# Mutating an antibody Fv against a LexA DNA-binding domain protein

The target, a LexA repressor DNA-binding domain-containing protein from Clostridium symbiosum, poses a problem of mixed chemistry. Its largely helical binding site sets acidic side chains among tyrosines, aliphatic residues and a few basic groups. A binder must cover the nonpolar surface while offering partners to the polar groups it shields from water.

Target sequence: MKTKETVKQVIVDYIQEYDYAPSIREIADIAYCAQSTAHQYVRELLRSGELETSHPGMPRALRLPERRYRIDSRALKEVIVGLAGCDGEDDYARGWDDAFEAIMRAMDKMRI

Starting antibody Fv: VH: DVQLQESGPGLVKPSQSLSLTCTVTGYSISSGGAWNWIRQFPGNELEWMGYILSDGTTVYNPSLKSRISITRDTSKNQFFLQLNPVTTEDTATYYCARLELPSRIFAYWGQGTLVTVSA VL: DIKMTQSPSLMSASPGEKVTMTCSASSSADYSYWYQQKPRSSPKPWIYLTSNLASGVPARFSGSGSGTSYSLTISSMEAEDAATYYCQQNGPNGPTFGAGTKLEIK

Modelled complex:
Amino acid sequence: MKTKETVKQVIVDYIQEYDYAPSIREIADIAYCAQSTAHQYVRELLRSGELETSHPGMPRALRLPERRYRIDSRALKEVIVGLAGCDGEDDYARGWDDAFEAIMRAMDKMRI
Amino acid sequence: DVQLQESGPGLVKPSQSLSLTCTVTGYSISSGGAWNWIRQFPGNELEWMGYILSDGTTVYNPSLKSRISITRDTSKNQFFLQLNPVTTEDTATYYCARLELPSRIFAYWGQGTLVTVSA
Amino acid sequence: DIKMTQSPSLMSASPGEKVTMTCSASSSADYSYWYQQKPRSSPKPWIYLTSNLASGVPARFSGSGSGTSYSLTISSMEAEDAATYYCQQNGPNGPTFGAGTKLEIK
């Protein structure tokens, strides 16, 4: 009764709203289908490349295919540096500088 | 916060079409969740009718599949119920509701609108 | 389709009394969901995923169960708890609701 497209859209909406993948049980509960049906359609979507998995067989490992970003990290860092140039010398300006440094460290960890 | 409100005619004749609108504020219907129609009969029995997902994909109660259509207008942040044809057995209070995906509960309901099907 | 039975259909309780109502189904479900409805109001989410309280629900409420039998319990009845409670379970034909348990204050 439920289509592969319904299962796909449930997965898309779940990931988009909550930033983590649904389990097969959750997919079935939302799409109102049997777990075996949800599992079958997920395998079909993985086979076709409409879904990916970071760890085959693991719960919550599904993800949507995405183009790799080719971020110009120098340009991004220049924008961030411009934001860090807060004019004040109060606690607000110091908070901005601390947030900027945390962002730069996070980008380095993500290899951006 | 998310608010839903039903609107439409309260009286419909048998063999005609029932059409209702749910107006959503505080959340975009194209941003996620499942947007549902649920009705409550005069004996207080609840029946799920169907939902529409953020891209327009629909799932219907099989008992209504030949008669039900759920559509949307994202520019107005509205979704619609059409039930055609109707009989007096379709007299009910009609609710629109949002299903929250992780909790899988109908978390937000409209106030409901009574639709009477009568000659 | 899943056939669901809520028991009892009507019950009364005095303030402070423990209240338990049940929801059983013809086939197994993974979870139950509960809604509270008062006259002239829409149903309100009450318990989700069997045992989790929805936002704003008093801690005296609890949910439990598995398989074909689920329950809602109020540890100590209060006047504001008088309402009709509906259970829900999901299946391949969508969610199915019980007929409700009307709870009155004595």

All structures and effects on binding described here come from computation, not experiment. Numbering is sequential along each chain, and binder residues carry the label VH or VL. Each mutant is made from, and compared with, the best design so far, called the working design.

## 1. VH L53R

Versus the starting design, VH L53R is predicted to be a far weaker binder. The original leucine, in CDR-H2, rests against target Q9. The mutant cannot be placed reliably on the target, so the arginine's contacts are unknown. A long, charged side chain may fit poorly where a compact nonpolar one meets the helix. Leucine stays.

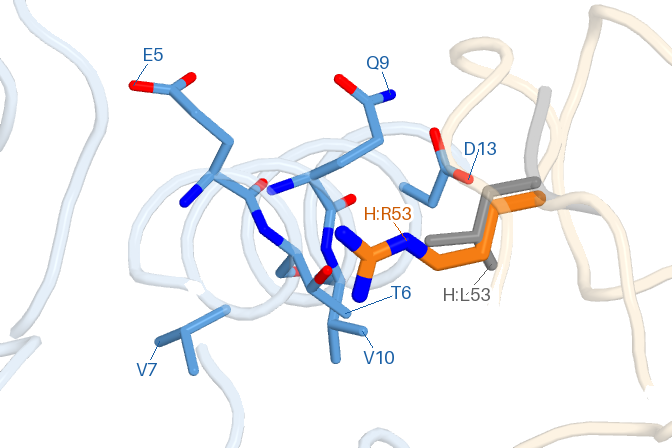
VH L53R laid onto the earlier design's pose near target T6, Q9, V10 and D13, with the old side chain gray, the new one orange and target residues blue. Dashes in these pictures mark polar contacts in a single prediction; some don't hold up in repeat predictions, and the text doesn't count them.

## 2. VH D55N

With VH D55N, predicted engagement of the target strengthens. The CDR-H2 aspartate lies against target Q9, and asparagine keeps that contact while adding hydrogen bonds to target E5 and Q9. The two side chains are nearly the same size, but the amide is neutral and can donate hydrogen bonds, which probably suits a position beside a glutamate. The mutation enters the working design.

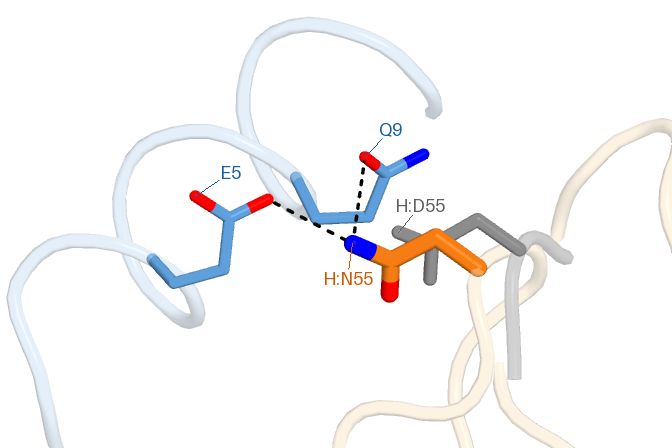
VH D55N with target E5 and Q9.

## 3. VH V59T/VL G91F

Put simply, VH V59T/VL G91F makes the modelled binder hold the target more tightly. In CDR-H2, valine contacts target K2, whereas the similarly shaped threonine hydrogen-bonds to target T6. In CDR-L3, VL residue 91 only grazes target Y32, whether it is glycine or phenylalanine.

Elsewhere, VH T57 gains contact with target E5, VH L101 reaches target Y18, and VL D30 makes a hydrogen bond to target Q35. VH N55 loses its bond to target E5, and VH E100 no longer sits near the like charge of target E17. The new hydroxyl is a plausible contributor, but neither mutation is tested alone. Both are carried forward.

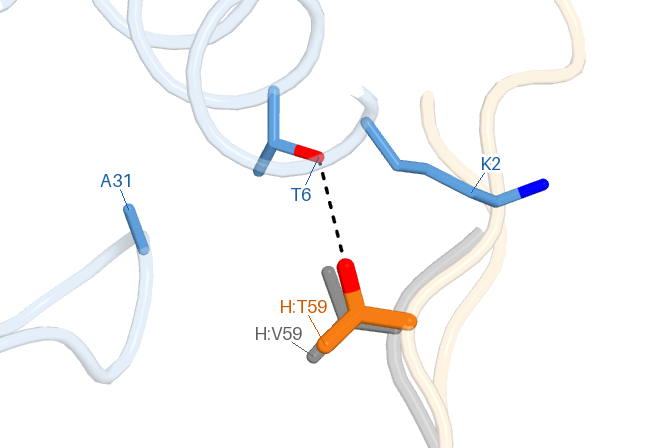
VH V59T with target K2, T6 and A31.

## 4. VH L99F

VH L99F sends predicted binding sharply down from the working design. This CDR-H3 leucine makes only marginal contact with target I30 and Y32, and the mutant yields no dependable model of the complex. The contacts therefore do not explain the loss, although a rigid ring might crowd its neighbours and disturb the loop. The mutation is dropped.

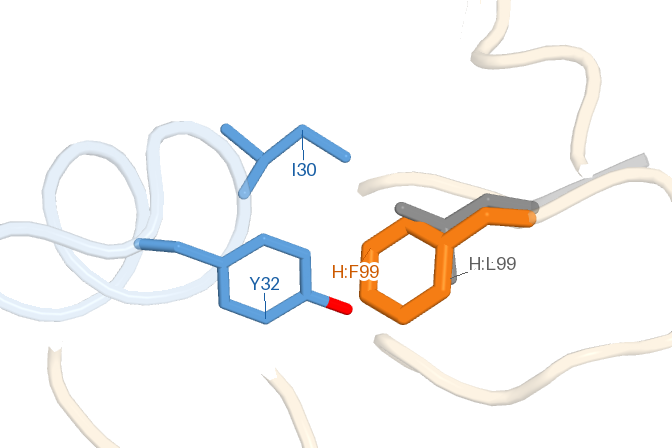
VH L99F with target I30 and Y32.

## 5. VH P102K

Assessed for binding, VH P102K is computed to be stronger than the working design. The CDR-H3 proline sits against target Y18. Lysine preserves that packing and adds two hydrogen bonds, one through its backbone to target Y18 and another to target Y20. Meanwhile, VL D30 comes near the like charge of target D29.

Replacing proline frees the backbone, restores its amide hydrogen and here supplies a longer polar side chain, any of which may help the loop meet these tyrosines. The mutation joins the working design.

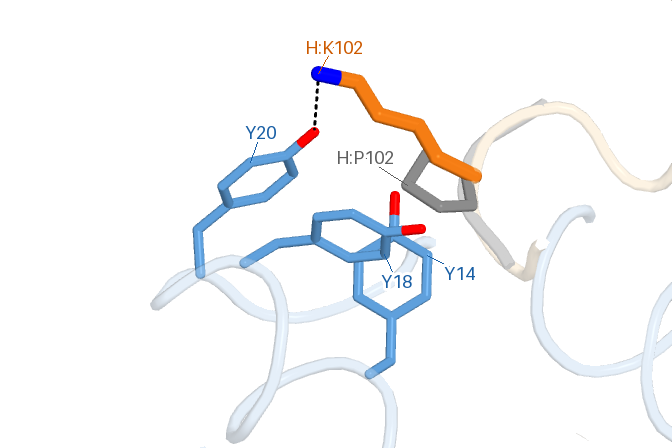
VH P102K with target Y14, Y18 and Y20.

## 6. VH T59S/F106L

Placed in the working design, VH T59S/F106L seems inconsequential for predicted binding. Serine retains a hydroxyl but gives up threonine's hydrogen bond to target T6, which it merely brushes. In CDR-H3, phenylalanine skims target Y32, and the replacing leucine makes no consistent contact. Unless the two changes offset each other, neither the bond nor the ring appears essential. Neither mutation is kept.

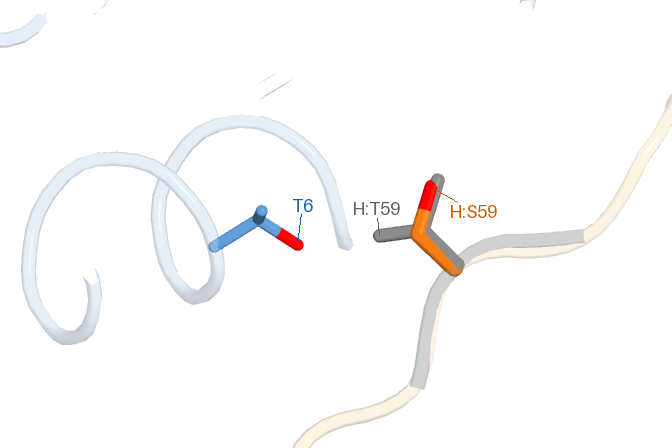
VH T59S with target T6.

## 7. VH E100L/L101W

Compared with the working design, VH E100L/L101W is expected to be the weaker binder. In CDR-H3, VH E100 scarcely reaches target Y18, and its replacement has no lasting contact. VH L101 lies across target D13, Y14, Y18 and I30, and tryptophan extends this coverage to target E17.

However, VH R98 loses its salt bridge to target E17. VH K102 also loses its backbone bond to target Y18, while gaining contact with target Y14. The large indole may displace these polar pairings, though removal of the glutamate could also matter. The pair is discarded.

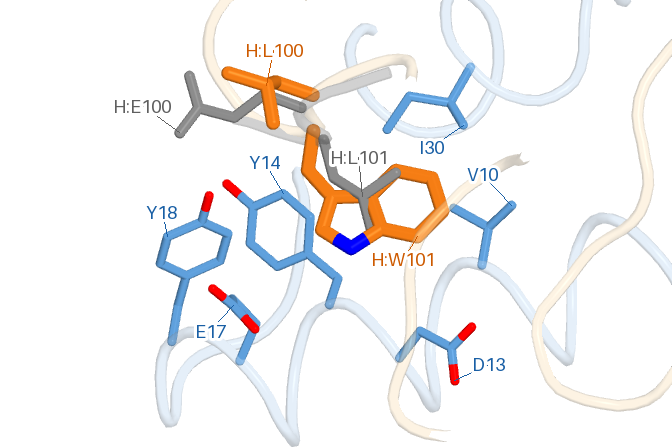
VH E100L/L101W with target D13, Y14, E17, Y18 and I30.

## 8. VL N90F

With VL N90F, modelled engagement of the target wanes. The CDR-L3 asparagine lies against target Y32, while phenylalanine touches both that tyrosine and target D29. The like-charge approach between VL D30 and target D29 disappears, yet there is no net benefit. A likely cost is that the ring shields a carboxylate from water without offering it a hydrogen bond. Asparagine is retained.

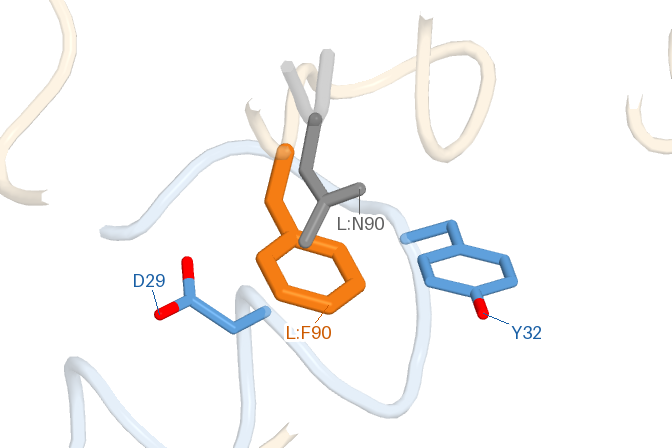
VL N90F with target D29 and Y32.

## 9. VH Y51W

In short, VH Y51W is predicted to loosen the binder's hold. The CDR-H2 tyrosine hydrogen-bonds to the backbone of target I30 and leans on target Y32. Tryptophan lacks that bond and spreads over target T6, I30, A31 and Y32.

Around it, VH T57 loses contact with target T6. VL Y33 and VL N90 gain hydrogen bonds to target D29, which is no longer close to VL D30. These shifts suggest that the larger ring seats the Fv less favorably despite its broader contact. The working design keeps tyrosine.

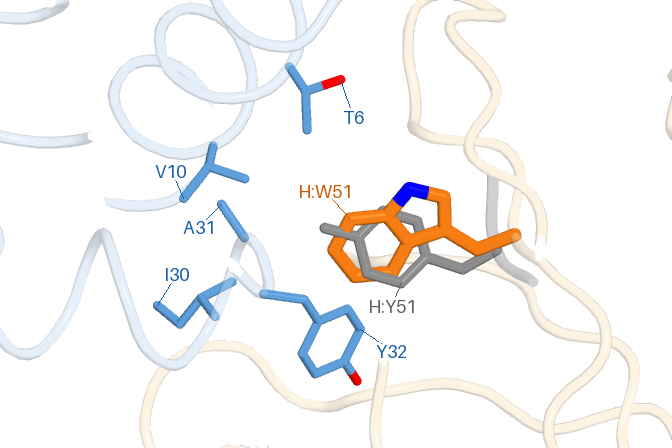
VH Y51W with target T6, V10, I30, A31 and Y32.

## 10. VL G94L

VL G94L leaves computed binding about level with the working design. Both residues make only glancing contact with target Y32 from CDR-L3. Contact with target C33 passes from VL P92 to VL N93, VL N90 stops packing against target Y32, and VH T59 loses its bond to target T6. The loop appears to accommodate leucine without gaining a useful contact from it. The mutation is not adopted.

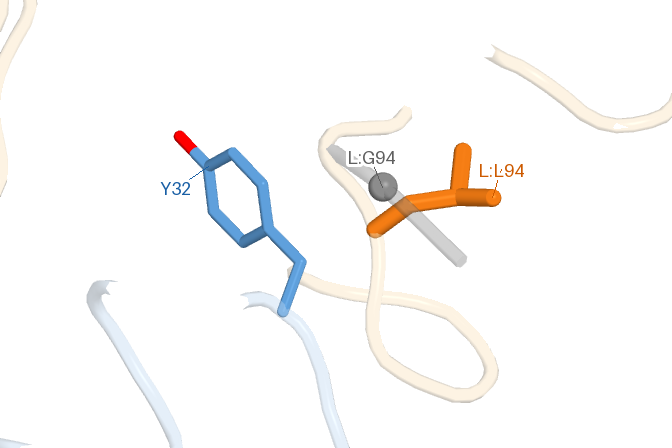
VL G94L with target Y32.

## 11. VL N93D

VL N93D is predicted to bind about as strongly as the working design. The CDR-L3 asparagine shares a backbone-to-backbone hydrogen bond with target Y32, whereas aspartate hardly touches that residue. Losing the bond and adding a negative charge thus appear to carry little net cost at this position. Asparagine stays.

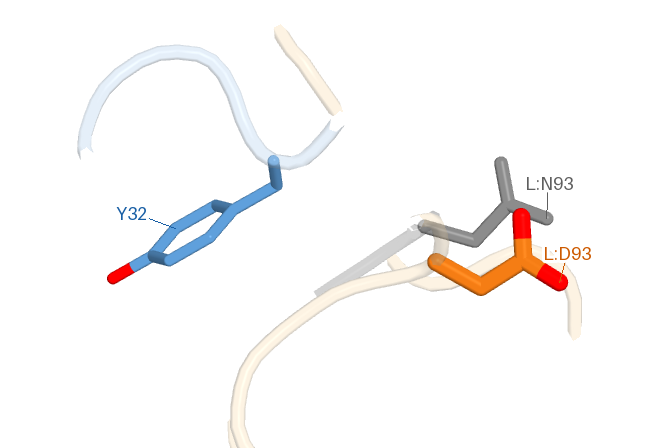
VL N93D with target Y32.

## 12. VH T59Q/VL N90M

Introduced into the working design, VH T59Q/VL N90M appears unfavorable to predicted binding. The longer glutamine exchanges threonine's bond to target T6 for bonds to the backbone of target A31 and Y32. Methionine keeps asparagine's contact with target Y32 and also presses against target D29.

This echoes VL N90F, which likewise puts a larger nonpolar group beside the carboxylate. The glutamine may contribute too, so the loss cannot be assigned to either mutation. Both are dropped.

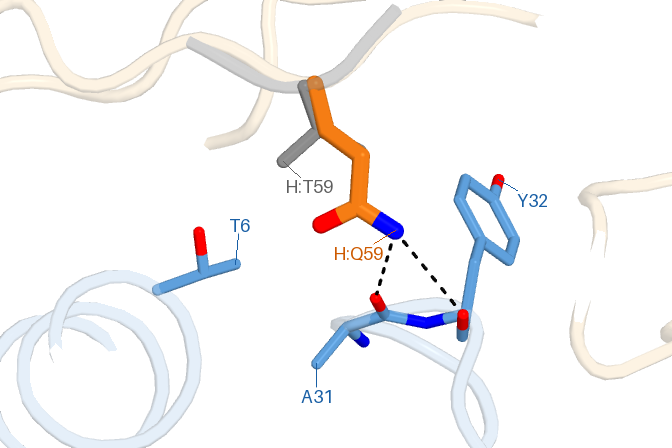
VH T59Q with target T6, A31 and Y32.

## 13. VL D30S

Versus the working design, VL D30S is modelled as a roughly equal binder. The CDR-L1 aspartate forms a salt bridge with target R25 and a hydrogen bond with target Q35, but also lies near the negative charge of target D29. Serine only brushes target R25 and Q35, and VH K102 loses its bond to target Y20. Relief of repulsion may balance the lost attractions. The working design is unchanged.

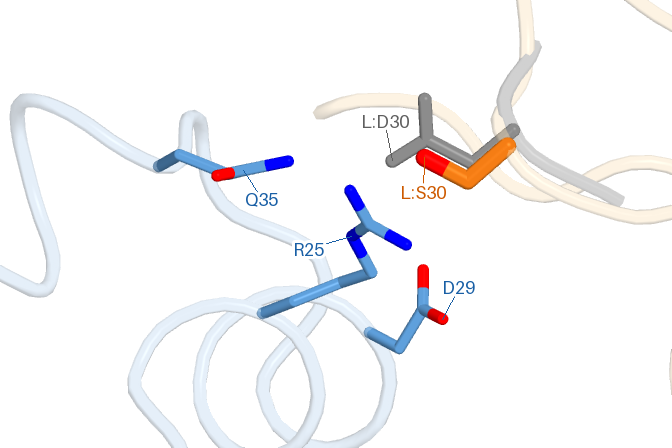
VL D30S with target R25, D29 and Q35.

## 14. VH Y27W/L99M

With VH Y27W/L99M, predicted engagement remains much the same. In CDR-H1, tryptophan settles against target E17, which tyrosine scarcely reaches. In CDR-H3, methionine packs against target I30, replacing leucine's faint contacts with target I30 and Y32. VL Y33 and VL N90 gain hydrogen bonds to target D29, VL N90 also packs against it, and its like-charge approach to VL D30 is lost.

The added contacts bring no evident gain. Tolerance of flexible methionine does suggest that the earlier phenylalanine at VH 99 suffers from its shape or bulk. Neither mutation is carried forward.

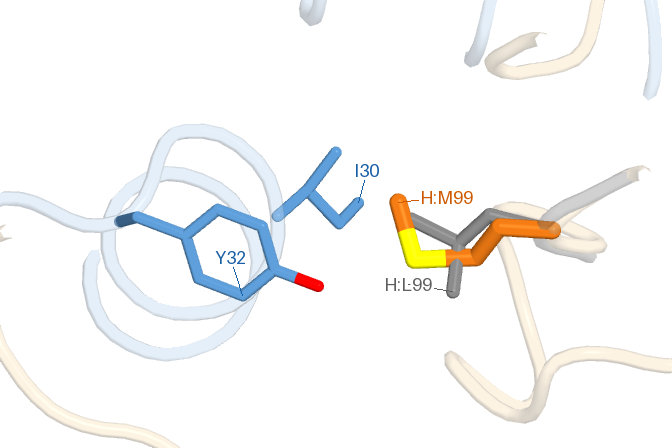
VH L99M with target I30 and Y32.

## 15. VH Y51N

Put simply, VH Y51N is expected to hold the target about as tightly as before. Asparagine gives up tyrosine's bond to the backbone of target I30 and keeps only a light touch on target Y32. VH T59 also loses its bond to target T6.

The contacts do not explain why these losses cost so little. The result does suggest that the penalty for VH Y51W comes from excess bulk more than from the missing hydrogen bond. Tyrosine is retained.

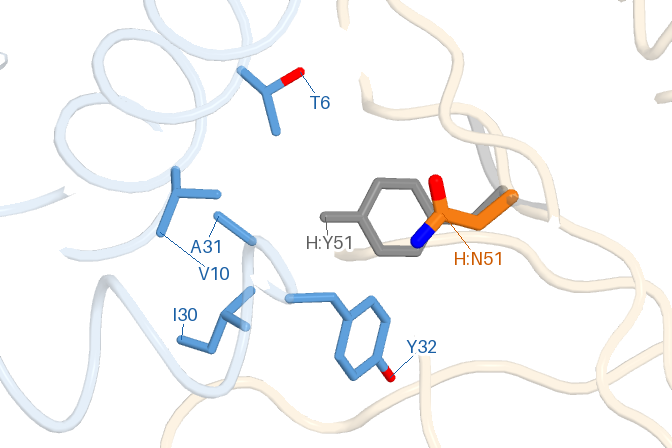
VH Y51N with target T6, V10, I30, A31 and Y32.

## The final design and what the target favors

The best design combines VH D55N/V59T/P102K with VL G91F. It is predicted to bind far better than the starting Fv, and its interface is modelled with confidence.

Final sequence: VH: DVQLQESGPGLVKPSQSLSLTCTVTGYSISSGGAWNWIRQFPGNELEWMGYILSNGTTTYNPSLKSRISITRDTSKNQFFLQLNPVTTEDTATYYCARLELKSRIFAYWGQGTLVTVSA VL: DIKMTQSPSLMSASPGEKVTMTCSASSSADYSYWYQQKPRSSPKPWIYLTSNLASGVPARFSGSGSGTSYSLTISSMEAEDAATYYCQQNFPNGPTFGAGTKLEIK

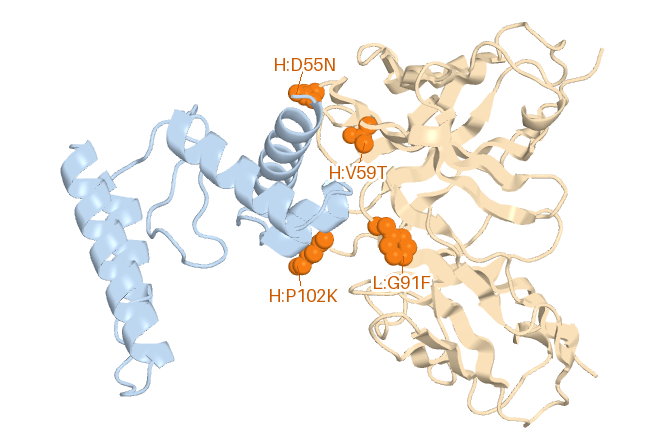
The whole final complex, with the target pale blue, the binder pale orange and the side chains that differ from the start as orange spheres.

Along the target's first helix, the predictions favor compact, uncharged CDR-H2 side chains. VH L53 covers target T6 and Q9, VH S54 bonds to target Q9 and D13, and a neutral amide outperforms an acid at VH 55. A small hydroxyl residue suits VH 59, although threonine's benefit is not separated from that of VL G91F.

In CDR-H3, the favored design places leucine at VH 101 across target Y14, Y18 and I30, and lysine in place of proline at VH 102 beside target Y18 and Y20. VH R98 pairs with target E17, and VH R104 with target E26 and D29, though neither arginine is tested by mutation. Target Y32 is surrounded by VH W48, VH Y51, VL N90 and VL P95, with the small polar residue preferred at VL 90.

The predictions argue most strongly against arginine at VH 53 and phenylalanine at VH 99. They also disfavor tryptophan at VH 51, the VH E100L/L101W pair and large nonpolar groups beside target D29. Overall, they favor modest packing with well-placed polar partners over added bulk that simply touches more of the target.